Scientist: What is the target, and what are the sequences?

Colleague: It is NudL, a Nudix hydrolase from Actinomycetota, and the stretch used here may be only one domain of it. Nudix enzymes typically cleave nucleoside diphosphates linked to another group. The binder is a 66-residue minibinder.

Scientist: Here are both starting sequences, each numbered from its first residue.
Target: MLVPLYVQDGRLHAVFTKRGEDLRRHPGEISFPGGRQDDDESDLRLTALREAEEEIGLPREAVQLVGALQPTPTIATNYAVYPFVGLIDPGRQWTLSAREVAAVLELSLHDLRAGYQRKRLLRRGVPFRTDVYIVGDHLIWGATARMLSDLLERIHPLLDDEGAG
Starting binder: MVRLTPEQEAAARRFLESDDFDEEDFYRYLEEVFGPGSLPVRFFRIFNGPKAIEKDFLRLLLRRAR

Computed backbone of the complex, before any changes:
């Protein structure tokens, strides 16, 4: 999985994908690009770059990897997600997979941090409280929200430099 | 578009040859190349990624420097 970041007008932004609302699994779900990690590749960094290129047309040469976030277990599966952080240039046009990705979201980390809430959601009819991020009509939860929390905790000094918190 | 001096190229190659280089030495090298407080330096410090990512970056710098 790739966490693409860029700076535009002195503000940090992250890039997400939003799934189509008519999909059978996870309709409208927001995630970082490159969420399919294929065990056939020996280097998970190359997998993350290739899958992001396939999903949103982000050329792997346009990404400068700078690190990784903590591996995040998924609730529904027996595997962890390995999020790699990459720097890109702003103003990129995206080439979307028409089958899976309905939109690319480019959200400022300042707005994402301000959108933090603890909220009750339903999973299989069972309510639970969880951390979420809300920006406009976009809801980020689950593994994506956990990775975003890790990112925001690490990068908060840069966000504080952008403006008062 | 970063250009390296011959000394900076040699330093990058020494990092690539090491299995256990000190992270602070790597960050100081980046400060020399990009300047203190620059975004590459701040991001590498913040994310503290595995040495494989840091070595991939050094290989990229060497390719661009030719």
């Amino acid at each position: 999985m790739l966490v693409p970041l860029y700076v535009q007008d002195g503000r940090l932004h992250a890039v997400f994908t939003k799934r189509g609302e008519d999909l059978r699994r996870h309709p409208g779900e927001i995630s970082f690009p490159g969420g399919r990690q294929d065990d056939d590749e020996s280097d998970l960094r190359l997998t993350a770059l290739r899958e992001a290129e396939e999903e949103i047309g982000l050329p792997r040469e346009a990404v400068q990897l700078v690190g990784a976030l903590q591996p995040t277990p998924t609730i529904a599966t027996n595997y962890a997600v390995y999020p790699f952080v990459g720097l890109i240039d702003p103003g990129r046009q995206w080439t979307l997979s028409a089958r899976e990705v309905a939109a690319v979201l480019e959200l400022s980390l300042h707005d994402l941090r301000a959108g933090y809430q603890r909220k009750r959601l339903l999973r299989r009819g069972v309510p639970f409280r969880t951390d979420v991020y809300i920006v406009g009509d976009h809801l980020i939860w689950g593994a994506t929200a956990r990775m975003l929390s890790d990112l925001l905790e690490r990068i908060h000094p840069l966000l504080d430099d952008e403006g008062a918190g | 578009m970063v250009r390296l001096t011959p000394e900076q190229e040699a330093a990058a190659r020494r990092f690539l040859e090491s299995d256990d280089f000190d992270e602070e030495d790597f960050y100081r090298y980046l400060e020399e190349v990009f300047g203190p407080g620059s975004l590459p330096v701040r991001f590498f410090r913040i994310f503290n990624g595995p040495k494989a990512i840091e070595k991939d970056f050094l290989r990229l710098l060497l390719r661009r420097a030719r």
Where on the target does the binder sit?

Colleague: On a largely greasy patch. Target strands supply L12, L65, V66, G67, F84, V85 and L87, and target helices add L151, I155 and L158. Charged target residues sit around them, including R45, R154 and D161. The binder covers this with helices 3 and 4. From helix 3, F43, F44, I46 and F47 pack on the patch, while R42 forms a salt bridge with D161. From helix 4, I53 packs around V66 and D56 forms a salt bridge with R45. All of this is modelled: the structures and the binding effects are computed, not measured, and may turn out to be wrong.

Scientist: Start with I46D on helix 3, P50A in the loop before helix 4, and I53L on helix 4. Should I expect them to boost binding?

Colleague: No, expect a decline; this design is predicted to bind worse, so the starting binder stays the working design. I46 packs on the target's R154 and L158, and I53 on R45, L65, V66, G67 and F84, while P50 has no steady contact. The variant's predicted placement is too uncertain to read new contacts. A likely cause is I46D, which puts a charge where a greasy side chain packed, but the three mutations aren't separated.

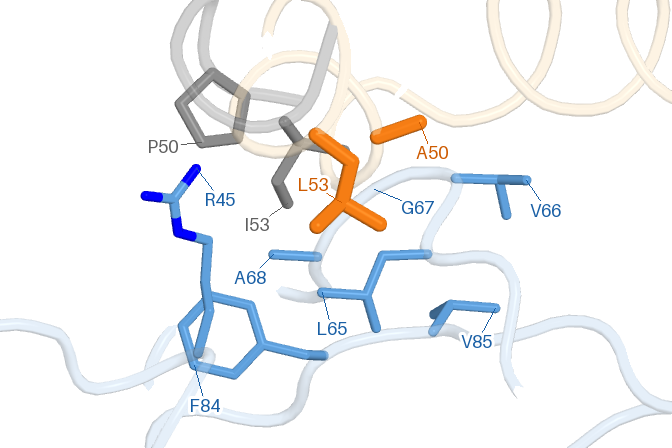
Close-up of I53L and P50A laid onto the earlier design's pose, with old side chains gray, new ones orange and target residues, including R45, V66 and F84, blue. Throughout, dashed lines are the polar contacts of just the one model drawn; the text follows the consensus of the predictions, so the two can differ.

Scientist: Next, E17A on helix 1 with F43L and F44L on helix 3. Do they strengthen how the binder holds onto the target?

Colleague: Yes, the predicted binding is much stronger, and this becomes the working design. F43 packs on L12, V66, L87, I155 and L158; L43 keeps only V66, L87 and L158. L44 still packs on V66, as F44 does. Meanwhile the binder's L39 now packs on L12 and L87. Perhaps the smaller leucines leave room for a closer overall fit. Residue 17 touches nothing on the target in either version, and the three mutations' shares can't be told apart.

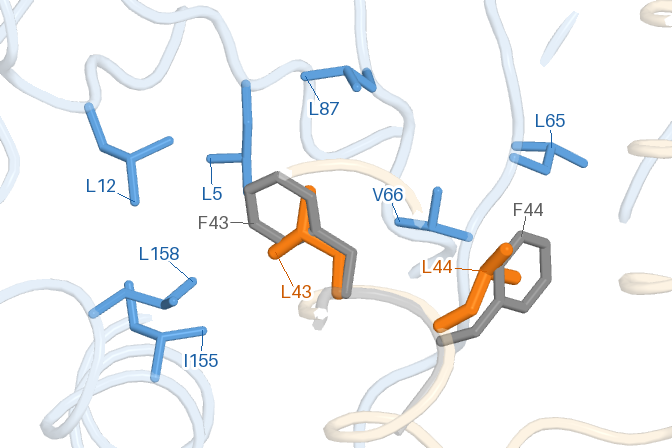
Close-up of F43L and F44L beside target residues including L12, V66, L87 and L158.

Scientist: On helix 4, take I53V, D56W and F57R together. Is this variant worth pursuing for binding?

Colleague: No, it is predicted to bind far worse, and the working design stays. There, I53 packs on L65, V66, G67 and F84, D56 pairs with R45, and F57 packs on Q64 and V66. No trustworthy pose emerges for the variant. D56W removes the negative charge that pairs with R45, and F57R brings a positive one near it; either could hurt, though the trio doesn't say which matters most.

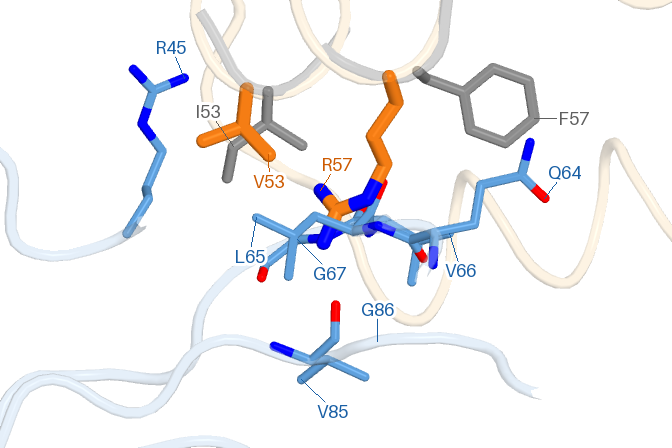
Close-up of I53V and F57R laid onto the earlier design's pose, near target residues including R45, Q64 and V66.

Scientist: Back to helix 3, with L44M, I46Q and F47Q. Should I expect a boost?

Colleague: No, expect a steep decline by the predictions; the working design is unchanged. F47 is the broadest contact in the interface, packing on V66, G67, L69, V85, L151, R154 and I155. I46 packs on R154, I155 and L158, and L44 on V66. The variant's placement can't be relied on. The probable problem is two polar glutamines replacing greasy side chains, with L44M's part unknown.

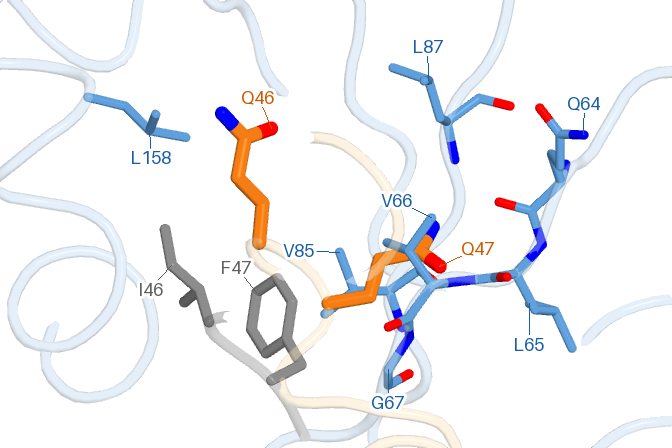
Close-up of F47Q and I46Q laid onto the earlier design's pose, near target residues including V66, V85 and L158.

Scientist: Now a single mutation, L39N, at the start of helix 3. Does it strengthen the hold on the target?

Colleague: No, binding is predicted to get much weaker, and L39 stays. It packs on V7, L12 and L87, all greasy target residues. The model finds no dependable pose with N39. Since nothing else changes, the loss belongs to this mutation, probably because asparagine's polar side chain suits that greasy surface badly.

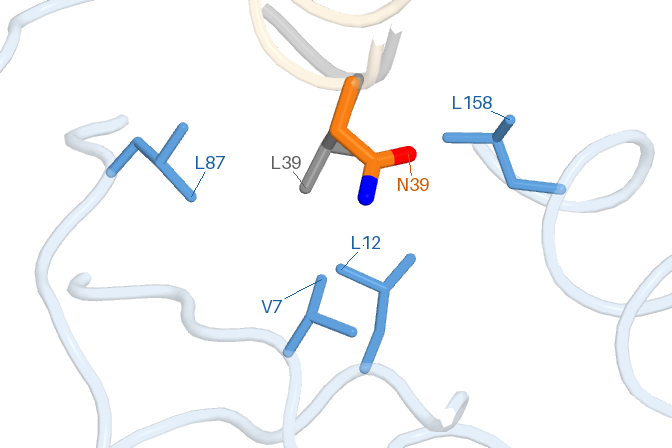
Close-up of L39N beside target residues V7, L12, L87 and L158.

Scientist: Consider P40E and L44F on helix 3 with I53M on helix 4. Is the variant worth pursuing?

Colleague: No, it is expected to bind far worse, so the working design carries on. This pose can be read. E40 still packs on L87, as P40 does, and F44 still packs on V66. M53, however, keeps only G67 and F84, losing L65 and V66. Elsewhere, L43 loses L158, F47 loses I155 and F57 loses V66. The longer, more flexible methionine may fill the space less well than isoleucine, but the mutations come together.

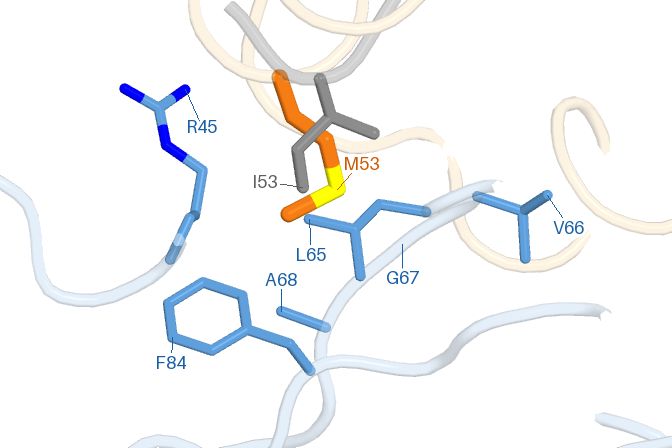
Close-up of I53M beside target residues including L65, V66, G67 and F84.

Scientist: What about L39N again, now with R42Y and L44W, all on helix 3? Should I expect a boost?

Colleague: No, expect a large decline in the predictions; nothing is carried forward. L39N alone already brings a large predicted loss, so it could account for this one. R42Y also removes the positive charge that pairs with D161, and R42's packing on L158. L44 packs on V66. No reliable pose shows what Y42 or W44 would do, so neither can be judged here.

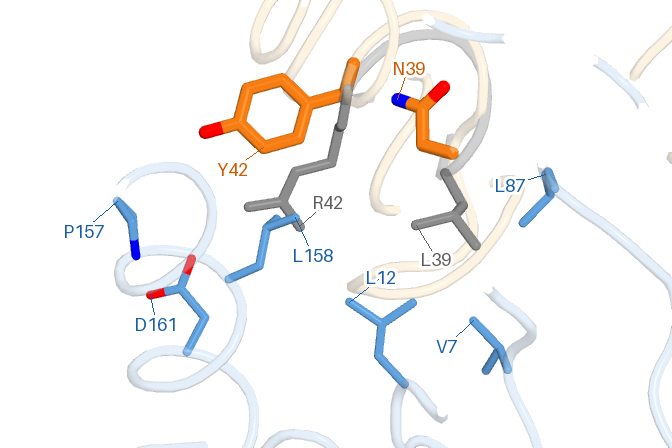
Close-up of R42Y and L39N near target residues including L12, L87, L158 and D161.

Scientist: Then R42V on helix 3 with I53K and F57N on helix 4. Do they strengthen the hold?

Colleague: No, binding is predicted to get much weaker, and the working design stands. R42's salt bridge with D161 can't form with valine. I53 packs on L65, V66, G67 and F84, and F57 on Q64 and V66. The variant's contacts can't be read with confidence. A charged lysine in place of I53 is a plausible culprit, but not an isolated one.

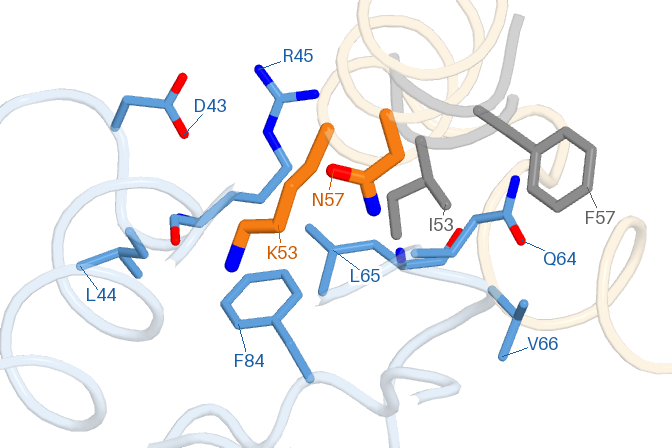
Close-up of I53K and F57N laid onto the earlier design's pose, near target residues including R45, Q64, V66 and F84.

Scientist: L44F by itself puts the starting phenylalanine back at that position. Is it worth pursuing?

Colleague: No, it is predicted to bind worse, so L44 stays. F44 still packs on V66, just as L44 does. Around it, L43 gains I155, but F47 loses I155 and F57 loses V66. The bulkier aromatic ring may be disturbing its neighbours. This also suggests that leucine at 44 earns part of the earlier gain from F43L, F44L and E17A.

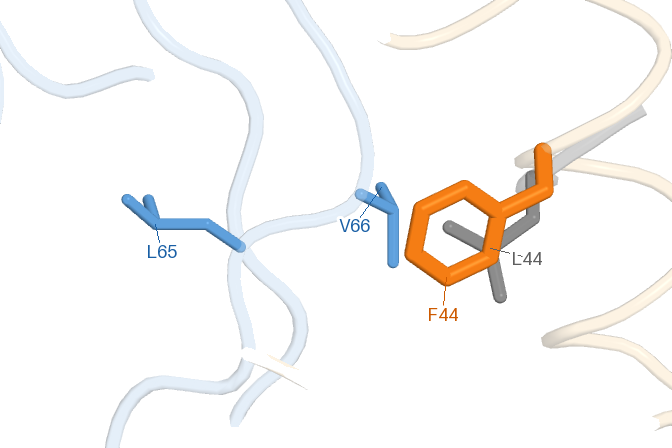
Close-up of L44F beside target residues L65 and V66.

Scientist: Next, F47K on helix 3, with F57H and R64I on helix 4. Should I expect a boost?

Colleague: No, expect a sharp drop, as computed; the working design doesn't change. F47 has its wide greasy contact, from V66 and V85 to I155. F57 packs on Q64 and V66, and R64's side chain hydrogen-bonds to the backbone of E61. The new pose is too doubtful to interpret. The likeliest trouble is F47K, a charge in greasy surroundings, though the other two may contribute.

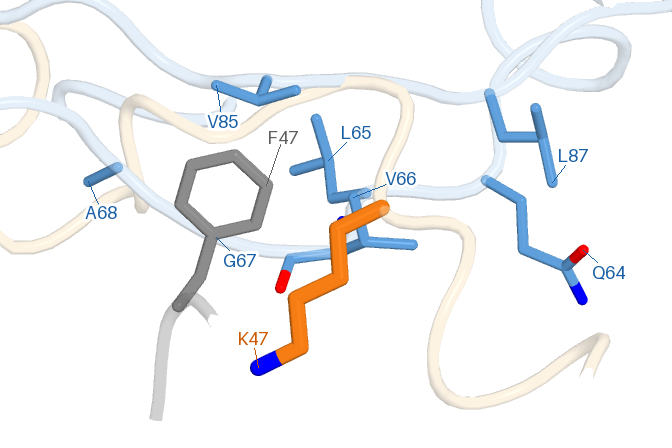
Close-up of F47K laid onto the earlier design's pose, near target residues including V66, G67, V85 and L87.

Scientist: L30V is a lone mutation on helix 2. Does it strengthen how the binder holds on?

Colleague: Yes, it is predicted to strengthen binding, and V30 joins the working design. Neither L30 nor V30 has a steady contact with the target. The one change at the interface is that L60, on helix 4, now also packs on E61. That hardly explains the gain, so the reason stays open.

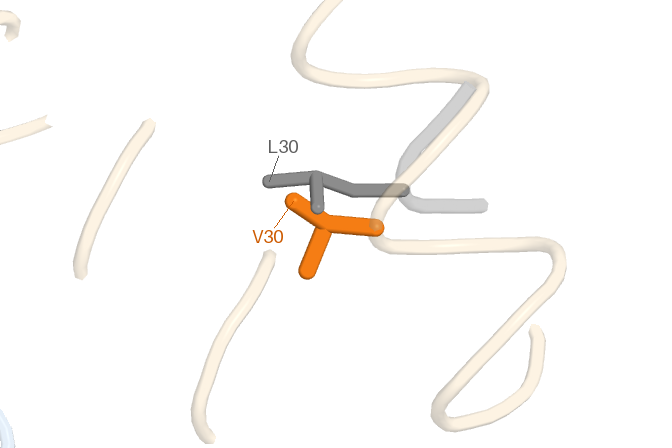
Close-up of L30V, with no target residue near enough to be drawn.

Scientist: Now L43M and L44F on helix 3 with L60Q on helix 4. Is this variant worth pursuing?

Colleague: No, it is predicted to bind worse, and the working design is kept. Some contacts actually grow: M43 adds L12 to V66, L87 and L158, and Q60's side chain hydrogen-bonds to the backbones of E61 and V63 while still packing on Q64. But F47 loses V66 and L39 loses V7. L44F alone is already predicted to hurt, so its bulk may be responsible again; the other two remain unjudged.

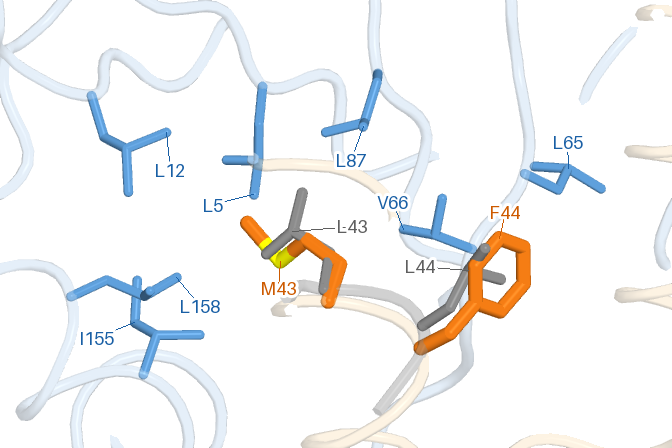
Close-up of L43M and L44F beside target residues including L12, V66, L87 and L158.

Scientist: Try L43Y and F47N on helix 3 with L60Y on helix 4. Should I expect a boost?

Colleague: No, expect a large decline according to the model; the working design remains. L43 packs on V66, L87 and L158, F47 on its broad greasy patch, and L60 on E61 and Q64. No firm pose is predicted for the variant. F47N is a likely contributor, since it trades a large greasy ring for a small polar side chain, but the data don't single it out.

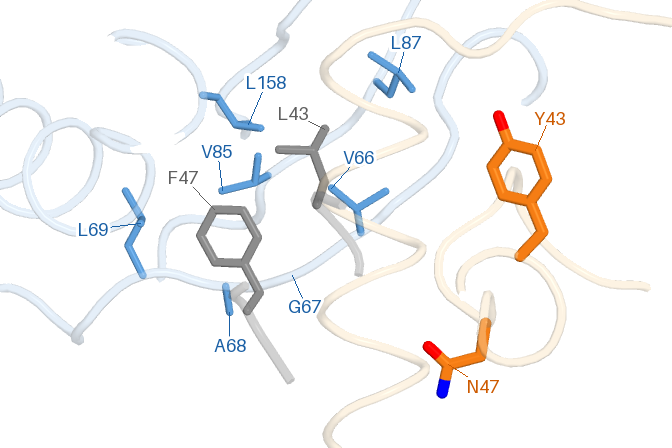
Close-up of L43Y and F47N laid onto the earlier design's pose, near target residues including V66, V85, L87 and L158.

Scientist: I46V on helix 3, with I53R and F57M on helix 4: do they strengthen the hold?

Colleague: No, binding is predicted to become far weaker, so none is kept. I46 packs on R154, I155 and L158, and I53 on L65, V66, G67 and F84. F57 packs on Q64 and V66, and its backbone hydrogen-bonds to Q64. The variant's pose is unreliable. I53R looks the most disruptive, placing a positive charge in a greasy spot close to the target's own R45, but that is an inference from a combined change.

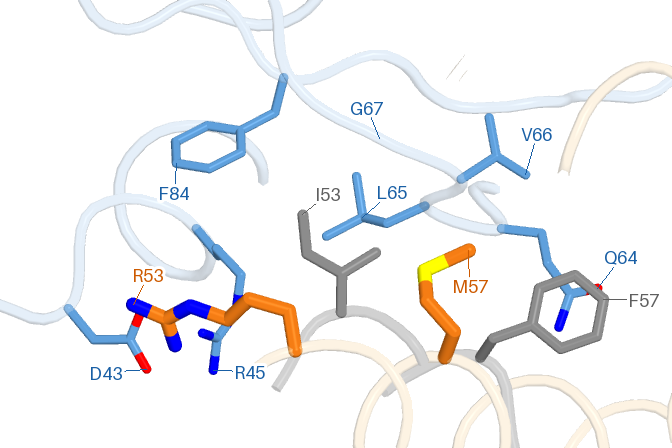
Close-up of I53R and F57M laid onto the earlier design's pose, near target residues including R45, Q64, V66 and F84.

Scientist: L60V alone, on helix 4. Is it worth pursuing?

Colleague: Not for binding; it's predicted to be about unchanged, so L60 stays for now. L60 packs on E61 and Q64, while V60 keeps only Q64. Valine is smaller but still greasy, and the lost contact seems to matter little.

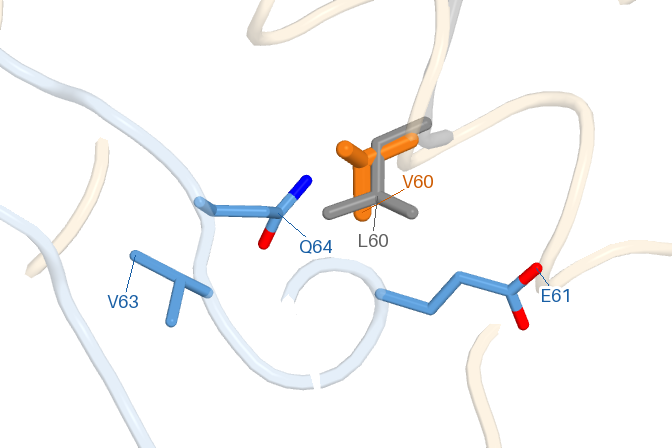
Close-up of L60V beside target residues E61, V63 and Q64.

Scientist: Take L44N on helix 3 with I53M and D56G on helix 4. Should I expect a boost?

Colleague: No, expect a steep decline, again as a prediction; the working design holds. L44 packs on V66, I53 on L65, V66, G67 and F84, and D56 pairs with R45. The variant has no pose worth reading. Glycine has no side chain to replace D56's charge, which could be costly, but L44N and I53M change at the same time.

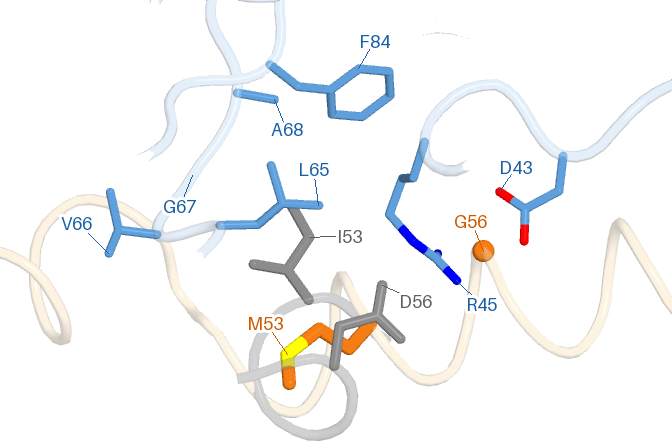
Close-up of I53M and D56G laid onto the earlier design's pose, near target residues including R45, V66, G67 and F84.

Scientist: And D56S on its own? Does it strengthen the hold?

Colleague: No, binding is predicted to get much weaker, and D56 stays. Aspartate forms a salt bridge with R45; S56 makes only glancing contact with it. Serine is polar but uncharged, so the lost charge pairing is the probable reason. As a lone mutation, it ties the loss to position 56.

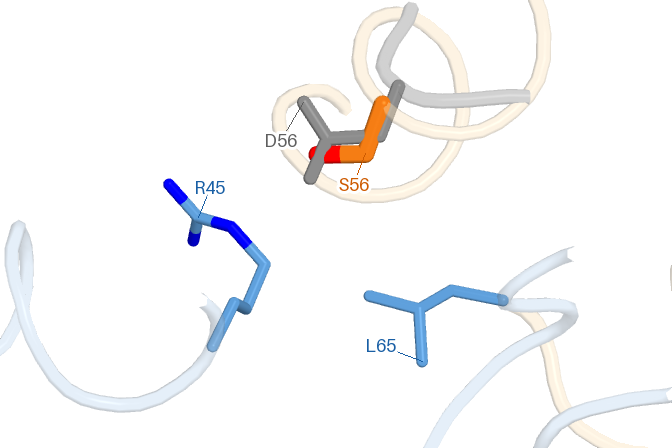
Close-up of D56S beside target residues R45 and L65.

Scientist: Now G49P, in the loop after helix 3, with L60V and R63L on helix 4. Is this variant worth pursuing?

Colleague: Yes, it is predicted to bind better, and it becomes the working design. G49 has no steady contact, whereas P49 packs on V66. V60 packs on Q64, and R63's slight touch on E61 disappears with L63. R64 swaps its hydrogen bond to E61's backbone for a salt bridge with D89. L60V alone changes little, so the gain probably needs G49P, R63L or both, perhaps helped by P49's new greasy contact.

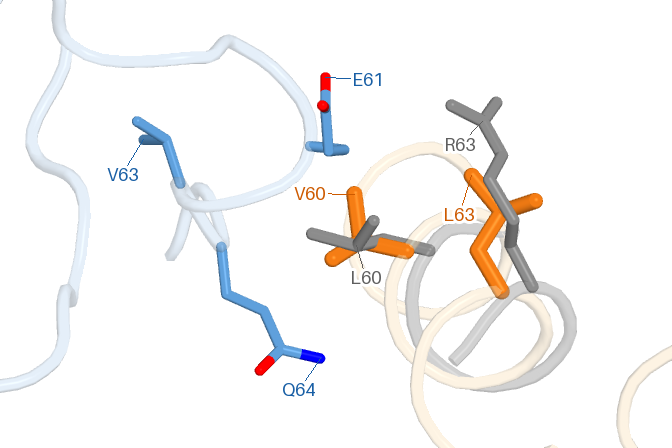
Close-up of L60V and R63L beside target residues E61, V63 and Q64.

Scientist: So which design finishes best?

Colleague: This one, predicted to bind far better than the starting binder. It carries E17A, L30V, F43L, F44L, G49P, L60V and R63L.
Final binder: MVRLTPEQEAAARRFLASDDFDEEDFYRYVEEVFGPGSLPVRLLRIFNPPKAIEKDFLRVLLLRAR

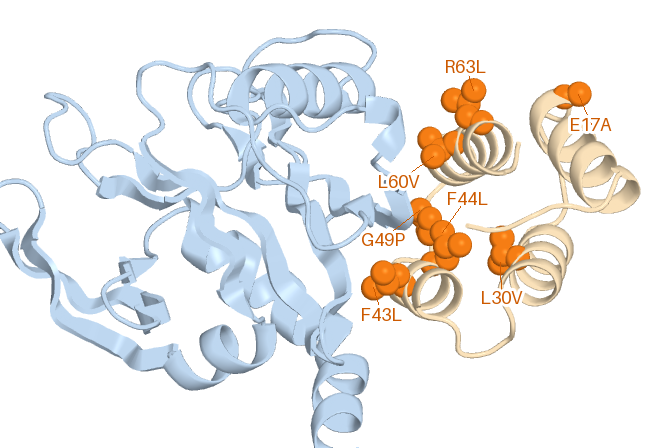
The whole final complex, with the target pale blue, the binder pale orange and the side chains that differ from the start shown as orange spheres.

Scientist: What does this target want from a binder?

Colleague: The predictions favor a greasy helix 3 against the target's V66, L87, I155 and L158. The clearest lesson there is L39: asparagine alone is very costly. At 44, leucine is preferred to phenylalanine, so more bulk isn't better. Leucine also serves well at 43, though its share of the gain is unresolved. F47 makes the widest contact, and every design replacing it with a polar or charged residue does far worse, always alongside other mutations.

On helix 4, keep D56 for R45; losing its charge is costly even as a single mutation. I53 looks well suited to the surface around V66. Leucine, valine, methionine, lysine and arginine all appear in poorer designs, but never alone, so that preference is tentative. The same caution applies to I46, F57 and R42, whose salt bridge with D161 seems worth keeping. Position 60 is more forgiving, accepting leucine or valine.

What to avoid, then, is polar or charged side chains facing the greasy patch, extra bulk at 44, and loss of the charge facing R45. And L30V is a reminder that a residue far from the target can matter in the predictions without the contacts showing why.